A binder for MlaB, an anti-anti-sigma factor of the ABC phospholipid uptake system in Shewanellaceae, faces a mixed chemical problem. The site is largely helical, with aliphatic and aromatic side chains interspersed among acidic and basic ones. A partner must cover the greasy surface while leaving the polar groups satisfied or open to water.

The target sequence is: MASFNEHANQCNLSGRLSATEVKSLWSQRTQILSSDIQQLNLSRLEFADSAGVAFLLELLAIQRTLNPNFKLVAPAAQLEKLIALYDLEKFFESKGDA

The starting design, an 80-residue minibinder, is: SEIKEYFDILIEKVEEVEKNDDDDDDENVSDVIYNLLRFFISIVVNGDDNYVELKKIIAKLNPKLRRKFEKILKIFRETL

The predicted pose of the binder on its target:
Amino acid sequence: MASFNEHANQCNLSGRLSATEVKSLWSQRTQILSSDIQQLNLSRLEFADSAGVAFLLELLAIQRTLNPNFKLVAPAAQLEKLIALYDLEKFFESKGDA
Amino acid sequence: SEIKEYFDILIEKVEEVEKNDDDDDDENVSDVIYNLLRFFISIVVNGDDNYVELKKIIAKLNPKLRRKFEKILKIFRETL
């Protein structure tokens, strides 16, 4: 199950984002994020498959029509492996340098 | 149809990359992969199995892009 939790101009996505979750969320994809959200934080997303990655890119495209500086940030290790496998690093912001 | 809309976007991007035969095209390849994944999800969510048209597109790609598409397709199908 995927959970979106908004606070100020950030949203935290947690849980799982697989084909199962994407199918249930697809019809509402333009309404998942409030129009003022500027970052979707992925550090608590425990699992994503290829459908999950595709859905995140769909949210990126949608939200950038509202907020051109919208960012997908802080993918966790499991998601980073898929991002690297598909050469999609340019669409995500890594966790901070620290 | 929704699938057709995503397919048309993918084709536009593929044709754009094929016309720009430039050595610095890795960012353009990422854009194609991005649209390929969006096309795949449009098929999955609509329950359509329209792989015939996709195979026709894949057959027309340059070898580098074709290999990436086939790798992505294999992984995507394994997660379904």

All structures here are models, and the effects on binding are computed estimates that no experiment has tested.

The starting binder lays helix 2 across the site, from the target's Val22 and Trp26 to its Leu88 and Phe91. Helix 1 reaches the target's Trp26, Arg29 and Glu58, while helix 4 runs past its Ser50, Leu85 and Tyr86. Each mutant changes binder residues only and is compared with the baseline, the best design up to that point.

## Mutant 1: positions 45 and 72

With Val45 to Tyr and Ile72 to Leu, predicted binding is weaker. Tyr45 keeps valine's contacts with the target's Lys23 and Trp26, adds Val22 and hydrogen-bonds to the backbone of Ala19. Leu72, like isoleucine, rests on the target's Tyr86. However, the binder's Glu2 and Tyr6 lose hold of Trp26, a cost that may outweigh the local gains.

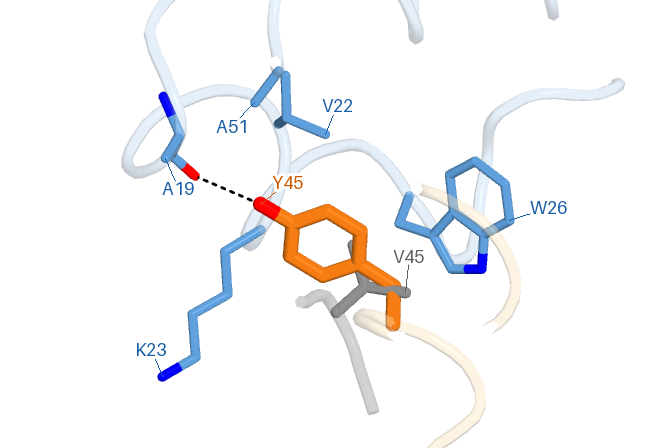
Val45 to Tyr near the target's Ala19, Val22, Lys23 and Trp26, with the old side chain gray, the new one orange and target residues blue. Here and below, any dashes link polar atoms that lie close in one sampled model; a bond that most other predictions lack is treated as absent in the text.

## Mutant 2: positions 41 and 79

Changing Ile41 to Leu and Thr79 to His gives a far better predicted binder. Leucine branches farther from the backbone than isoleucine, and it reaches the target's Phe55 while retaining Val22, Trp26, Ala51 and Ala54. His79 trades threonine's contact with the target's Asp49 for one with Leu82, and its backbone hydrogen-bonds to Ser50. The backbone of the binder's Phe76 also gains hydrogen bonds to the target's Ser50 and Tyr86.

A better-filled hydrophobic patch and a better-seated helix 4 could both contribute. The two changes are carried forward as the new baseline.

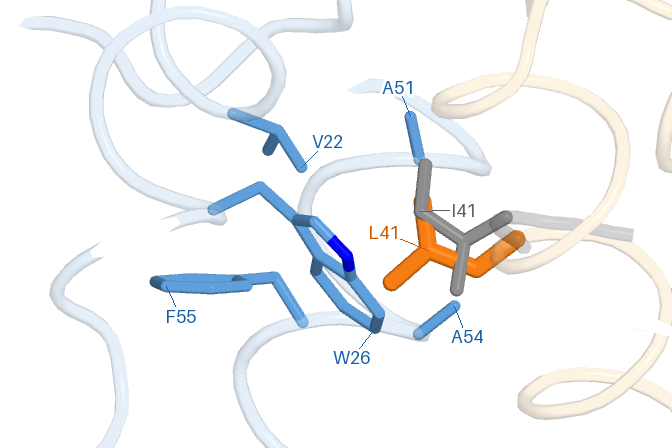
Ile41 to Leu among the target's Val22, Trp26, Ala51, Ala54 and Phe55.

## Mutant 3: positions 6 and 34

Tyr6 to Ala with Tyr34 to Ala is predicted to be damaging. Tyr6, on helix 1, lies against the target's Trp26 and Glu58 and hydrogen-bonds to the latter, whereas alanine makes no lasting contact. On helix 2, Ala34 still touches the target's Phe91 but gives up Leu57. Removing either ring plausibly uncovers hydrophobic surface.

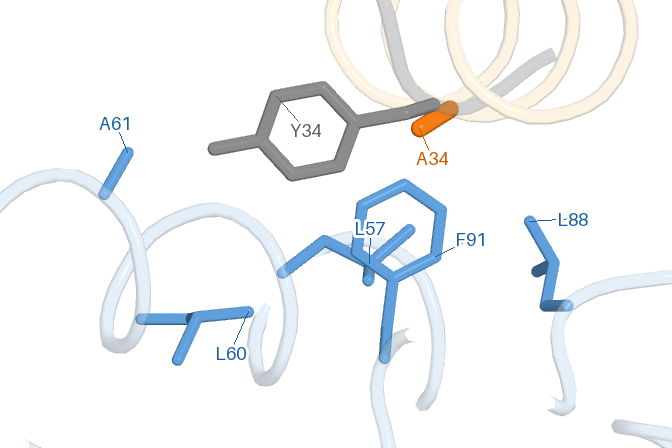
Tyr34 to Ala near the target's Leu57, Leu60, Leu88 and Phe91.

## Mutant 4: positions 38 and 75

For Arg38 to Tyr with Ile75 to Ser, the predicted effect is strongly negative. The mutant cannot be placed reliably on the target, so only the old contacts guide us. Arg38 touches the target's Leu57 and forms a salt bridge with Glu58, which neutral tyrosine cannot do. Ile75 covers the target's Leu85 and Tyr86, a job for which small, polar serine seems ill suited.

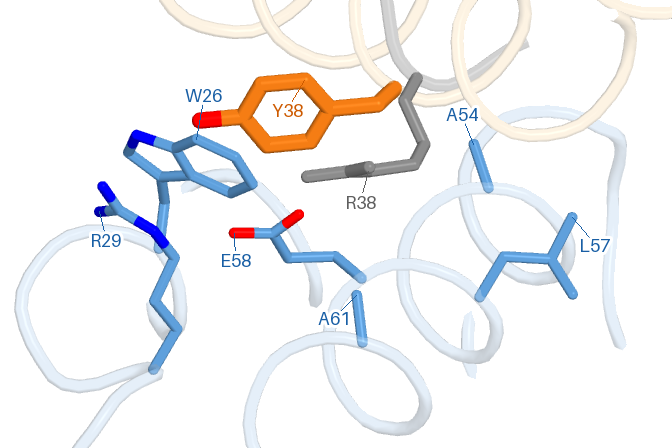
Arg38 to Tyr near the target's Trp26, Leu57 and Glu58.

## Mutant 5: positions 38 and 41

Predicted binding is much weaker after Arg38 to Lys and Leu41 to Phe, and the modeled placement is uncertain. Lysine keeps the charge facing the target's Glu58 but lacks arginine's reach and broad hydrogen-bonding group. Phenylalanine may be too bulky where leucine sits against the target's Ala51 and Ala54. Either change could be responsible.

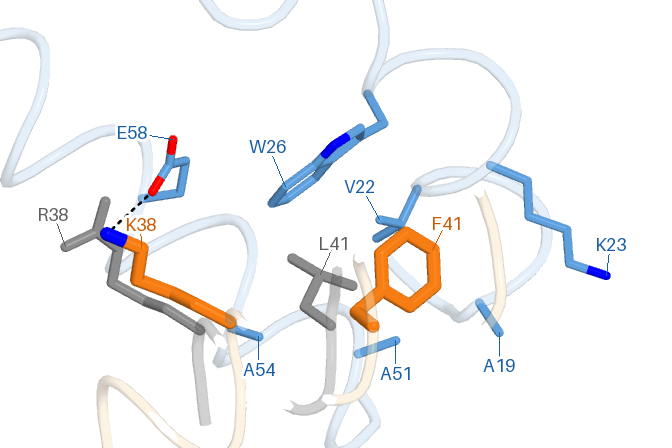
Leu41 to Phe and Arg38 to Lys near the target's Val22, Trp26, Ala51, Ala54 and Glu58.

## Mutant 6: positions 6 and 27

Combining Tyr6 to Ala with Glu27 to Asp yields a poorer predicted binder. Asp27, on helix 2, preserves the salt bridge and backbone hydrogen bond to the target's Lys90, although it packs less against that residue. Ala6 again leaves the target's Trp26 and Glu58, and the binder's Glu2 also parts from Trp26. A loosened helix 1 is the likelier cause.

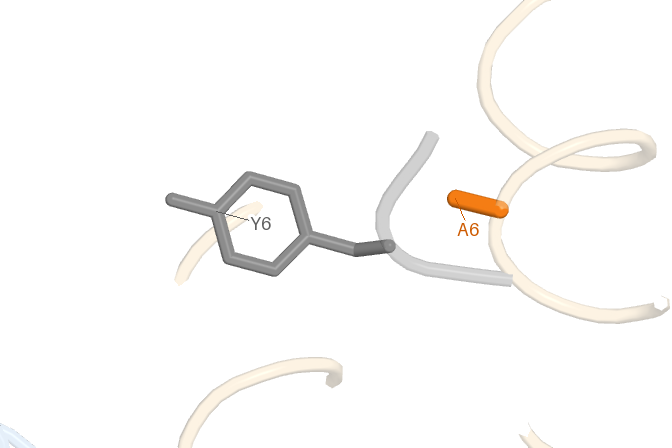
Tyr6 to Ala, with the old binder laid onto the new pose and no target residue near enough to draw.

## Mutant 7: positions 27 and 37

Glu27 to Asp with Leu37 to His is predicted to be tolerated, with no clear gain, so the baseline stays. Asp27 still pairs with the target's Lys90. His37 keeps leucine's contacts with the target's Ala54, Leu57 and Tyr86 and adds Leu88, suggesting that a flat, partly polar ring can cover this patch. The binder's Asp31 and Lys68 lose their salt bridges without an evident net penalty.

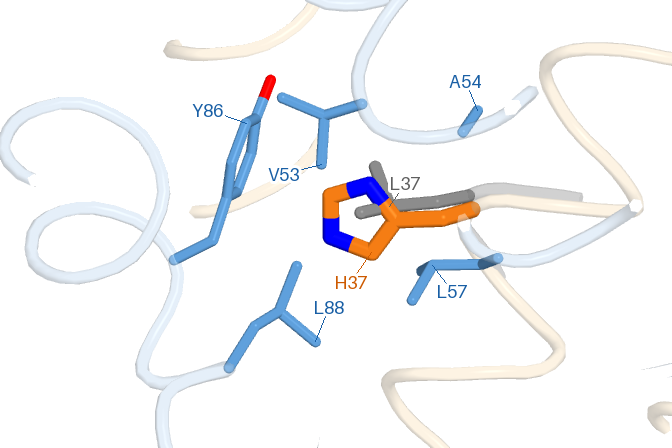
Leu37 to His beside the target's Ala54, Leu57, Tyr86 and Leu88.

## Mutant 8: positions 33 and 80

Ile33 to Ala together with Leu80 to Arg is predicted to be severely damaging. Ile33 rests on the target's Leu88, which alanine only grazes. At the binder's C terminus, Leu80 covers the target's Ala51, while arginine merely brushes Asp49 and forms no salt bridge. The backbone hydrogen bond from the binder's Phe76 to the target's Ser50 also disappears. Lost nonpolar contact at either position could explain the result.

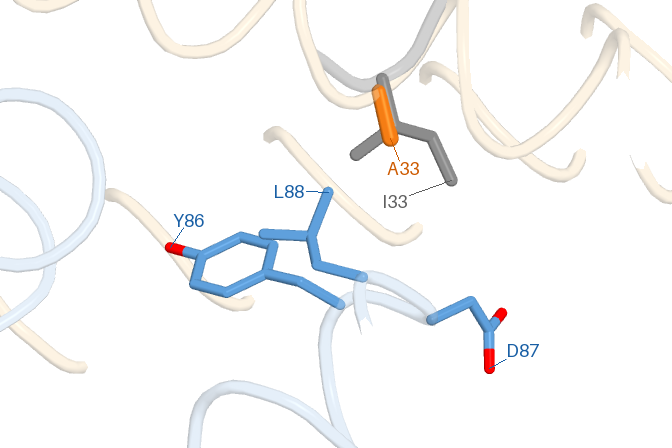
Ile33 to Ala near the target's Tyr86, Asp87 and Leu88.

## Mutant 9: positions 6 and 79

When Tyr6 to Ala accompanies His79 to Asn, predicted binding is far weaker. Ala6 loses the tyrosine's contacts as before. Asn79 keeps the target's Leu82 and the backbone-to-backbone hydrogen bond with Ser50, but its backbone no longer bonds to the Ser50 side chain. The drop exceeds those of the earlier Ala6 mutants, hinting that histidine helps position the end of helix 4.

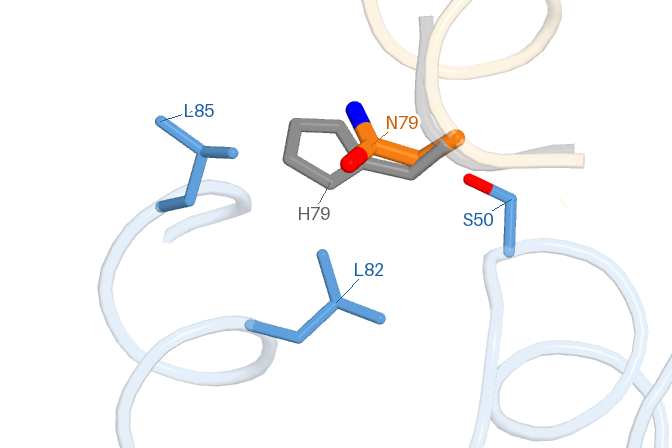
His79 to Asn beside the target's Ser50, Leu82 and Leu85.

## Mutant 10: positions 6 and 80

Tyr6 to Ile and Leu80 to Tyr make a much poorer predicted binder, for which no trustworthy arrangement emerges. Isoleucine is hydrophobic but cannot replace tyrosine's hydrogen bond to the target's Glu58. Tyr80 may fit badly where leucine meets the target's Ala51. Without reliable new contacts, both explanations remain conjecture.

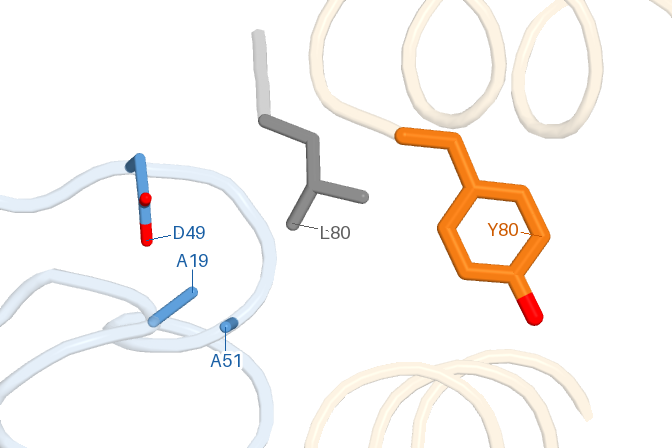
Leu80 to Tyr, laid onto the earlier design's pose, near the target's Ala19, Asp49 and Ala51.

## Mutant 11: positions 41 and 76

The predicted effect of Leu41 to Ala with Phe76 to Glu is sharply negative. Ala41 retains only the target's Trp26, abandoning Val22, Ala51, Ala54 and Phe55. Glu76 hydrogen-bonds to the target's Ser50, but the backbone bonds that the binder's Phe76 and His79 made there are gone. The mutant appears both to hollow out the hydrophobic center and to unseat helix 4.

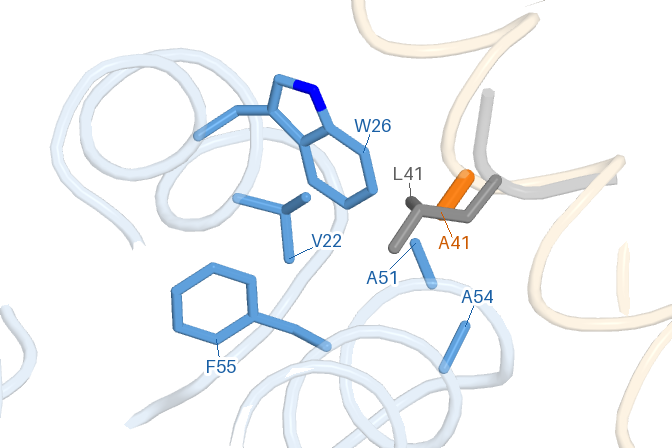
Leu41 to Ala among the target's Val22, Trp26, Ala51, Ala54 and Phe55.

## Mutant 12: positions 38 and 80

With Arg38 to Thr and Leu80 to Tyr, predicted binding is again far weaker, and the model settles on no dependable complex. Short, uncharged threonine cannot form a salt bridge with the target's Glu58. However, tyrosine also replaces the leucine beside the target's Ala51, as in mutant 10, so the loss cannot be assigned to position 38 alone.

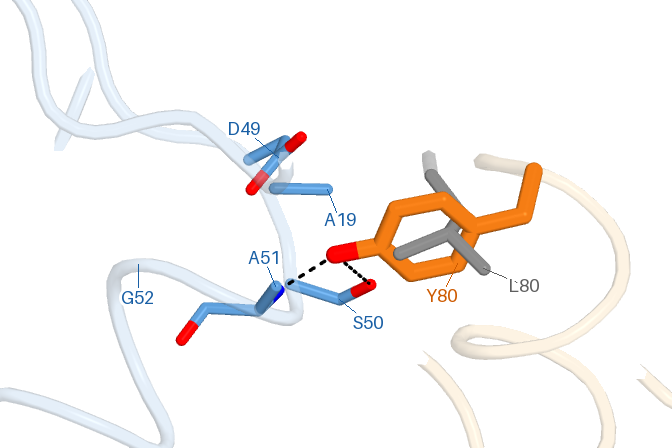
Leu80 to Tyr near the target's Asp49, Ser50, Ala51 and Gly52.

## Mutant 13: positions 30 and 33

Ser30 to Trp plus Ile33 to Asp is predicted to be highly damaging. Despite its size, Trp30 touches the same target residues as serine, Lys90 and Phe91. Asp33 leaves the target's Leu88 and makes only glancing contact with Tyr86. A carboxylate is a poor match for this nonpolar surface, and together with mutant 8 the result suggests a need for hydrophobic bulk at position 33.

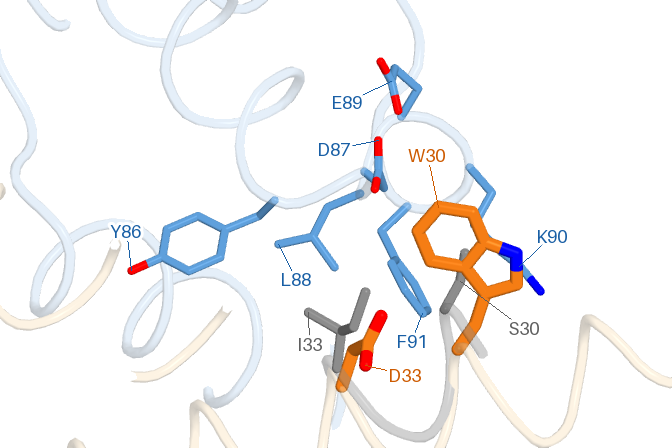
Ser30 to Trp and Ile33 to Asp near the target's Tyr86, Leu88, Lys90 and Phe91.

## Mutant 14: positions 6 and 27

Replacing both residues, Tyr6 to Asn and Glu27 to Ala, gives weaker predicted binding. Asparagine can form hydrogen bonds but seems too short to reach the target's Glu58, and the binder's Glu2 again releases Trp26. Ala27 forfeits the salt bridge to the target's Lys90. The recurring loss at Trp26 suggests that Tyr6 helps hold helix 1 in place.

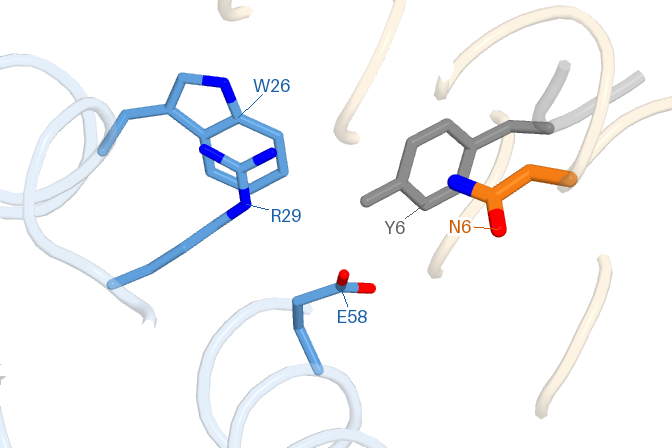
Tyr6 to Asn near the target's Trp26, Arg29 and Glu58.

## Mutant 15: positions 3 and 40

Ile3 to Pro with Phe40 to Leu is predicted to be advantageous. Neither position, on helix 1 and helix 2 respectively, makes sustained contact with the target before or after, so direct contacts do not explain the gain. Elsewhere, the binder's Leu37 picks up the target's Leu88, and His79 picks up Leu85. Proline is often accommodated in the first turn of a helix, and the pair may subtly adjust the binder's own packing. Both changes join the baseline.

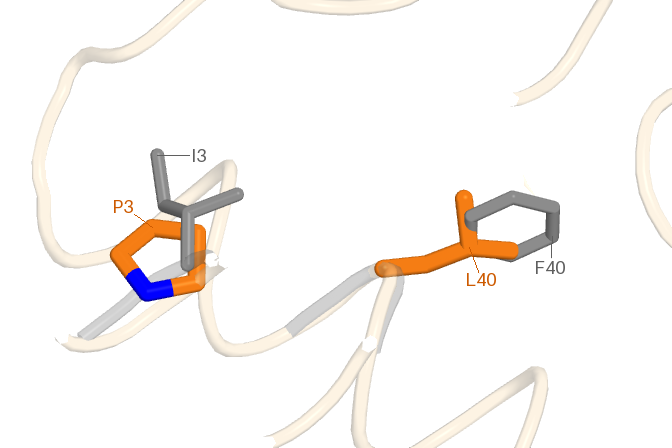
Ile3 to Pro and Phe40 to Leu, with no target residue near enough to draw.

## Mutant 16: positions 27 and 71

Glu27 to Asp and Lys71 to Arg leave predicted binding essentially unchanged and are not kept. In the current baseline, both original residues only skim the target. Asp27 now forms a salt bridge with the target's Lys90, while Arg71, on helix 4, pairs with Asp87 and hydrogen-bonds to the backbone of Leu85. Such bonds at the edge of an interface compete with water, which may be why they add little.

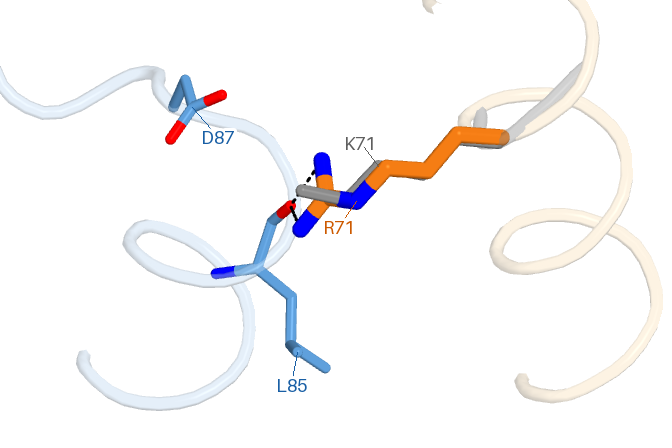
Lys71 to Arg beside the target's Leu85 and Asp87.

## Mutant 17: positions 25 and 30

For Asp25 to Thr with Ser30 to Lys, the predicted effect is about neutral, and the baseline is retained. Position 25 lies in a loop and has no stable target contact with either side chain. Lys30 keeps the target's Lys90 and exchanges Phe91 for Asp87, without forming a salt bridge. This position seems to have room for a long, flexible residue.

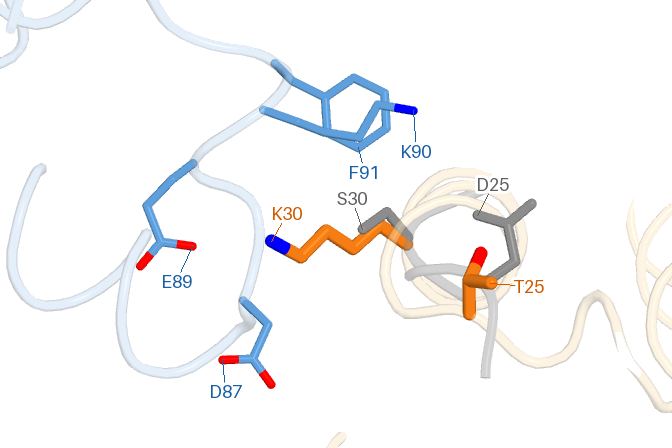
Ser30 to Lys and Asp25 to Thr, shown with the target's Asp87, Glu89, Lys90 and Phe91.

## Mutant 18: positions 27 and 68

Glu27 to Asp with Lys68 to Arg is predicted to be tolerated but offers no clear advantage, so neither change is adopted. Asp27 again pairs with the target's Lys90. Arg68 preserves lysine's salt bridge to the target's Asp87 and lies more closely against it. Either positive side chain appears to serve here.

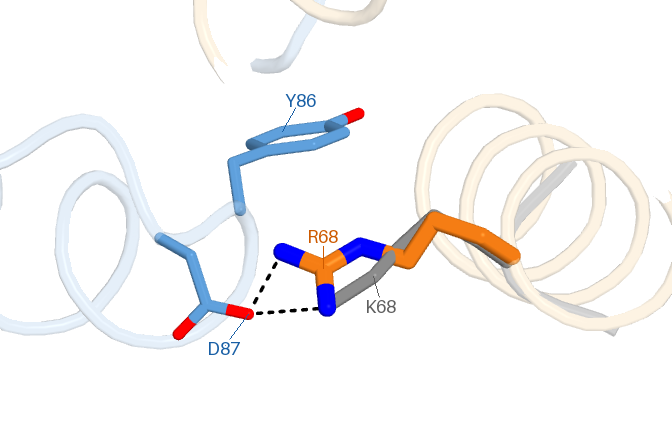
Lys68 to Arg beside the target's Tyr86 and Asp87.

## The resulting design

The best design is mutant 15, which carries Ile3 to Pro, Phe40 to Leu, Ile41 to Leu and Thr79 to His. It is a far better predicted binder than the starting design, and its interface is modeled with confidence.

Its sequence is: SEPKEYFDILIEKVEEVEKNDDDDDDENVSDVIYNLLRFLLSIVVNGDDNYVELKKIIAKLNPKLRRKFEKILKIFREHL

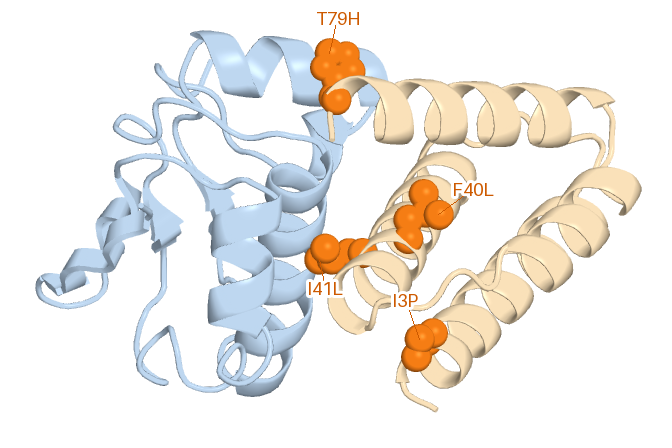
The whole final complex, with the target pale blue, the binder pale orange and the side chains that differ from the start as orange spheres.

## What MlaB asks of a binder

Because the changes come in pairs, preferences at single positions are inferences. The predictions favor a hydrophobic center on helix 2, with a medium-sized leucine at binder position 41 against the target's Val22, Trp26, Ala51, Ala54 and Phe55, and isoleucine at 33 against Leu88. Between them, position 37 accepts leucine or histidine. Beside this center, they favor residues that combine packing with a polar bond to the target's Glu58, namely Tyr6 and Arg38.

On helix 4, the favored arrangement has Ile72 and Ile75 over the target's Tyr86, Phe76 and His79 presenting their backbones to Ser50, and the terminal Leu80 on Ala51. The charged edge at the target's Asp87 and Lys90 accepts several side chains, but extra salt bridges there bring no clear predicted gain.

The predictions argue against shrinking the hydrophobic anchors, placing charge at positions 33, 76 or 80, introducing aromatic rings at 41 or 80, and replacing Tyr6 or Arg38.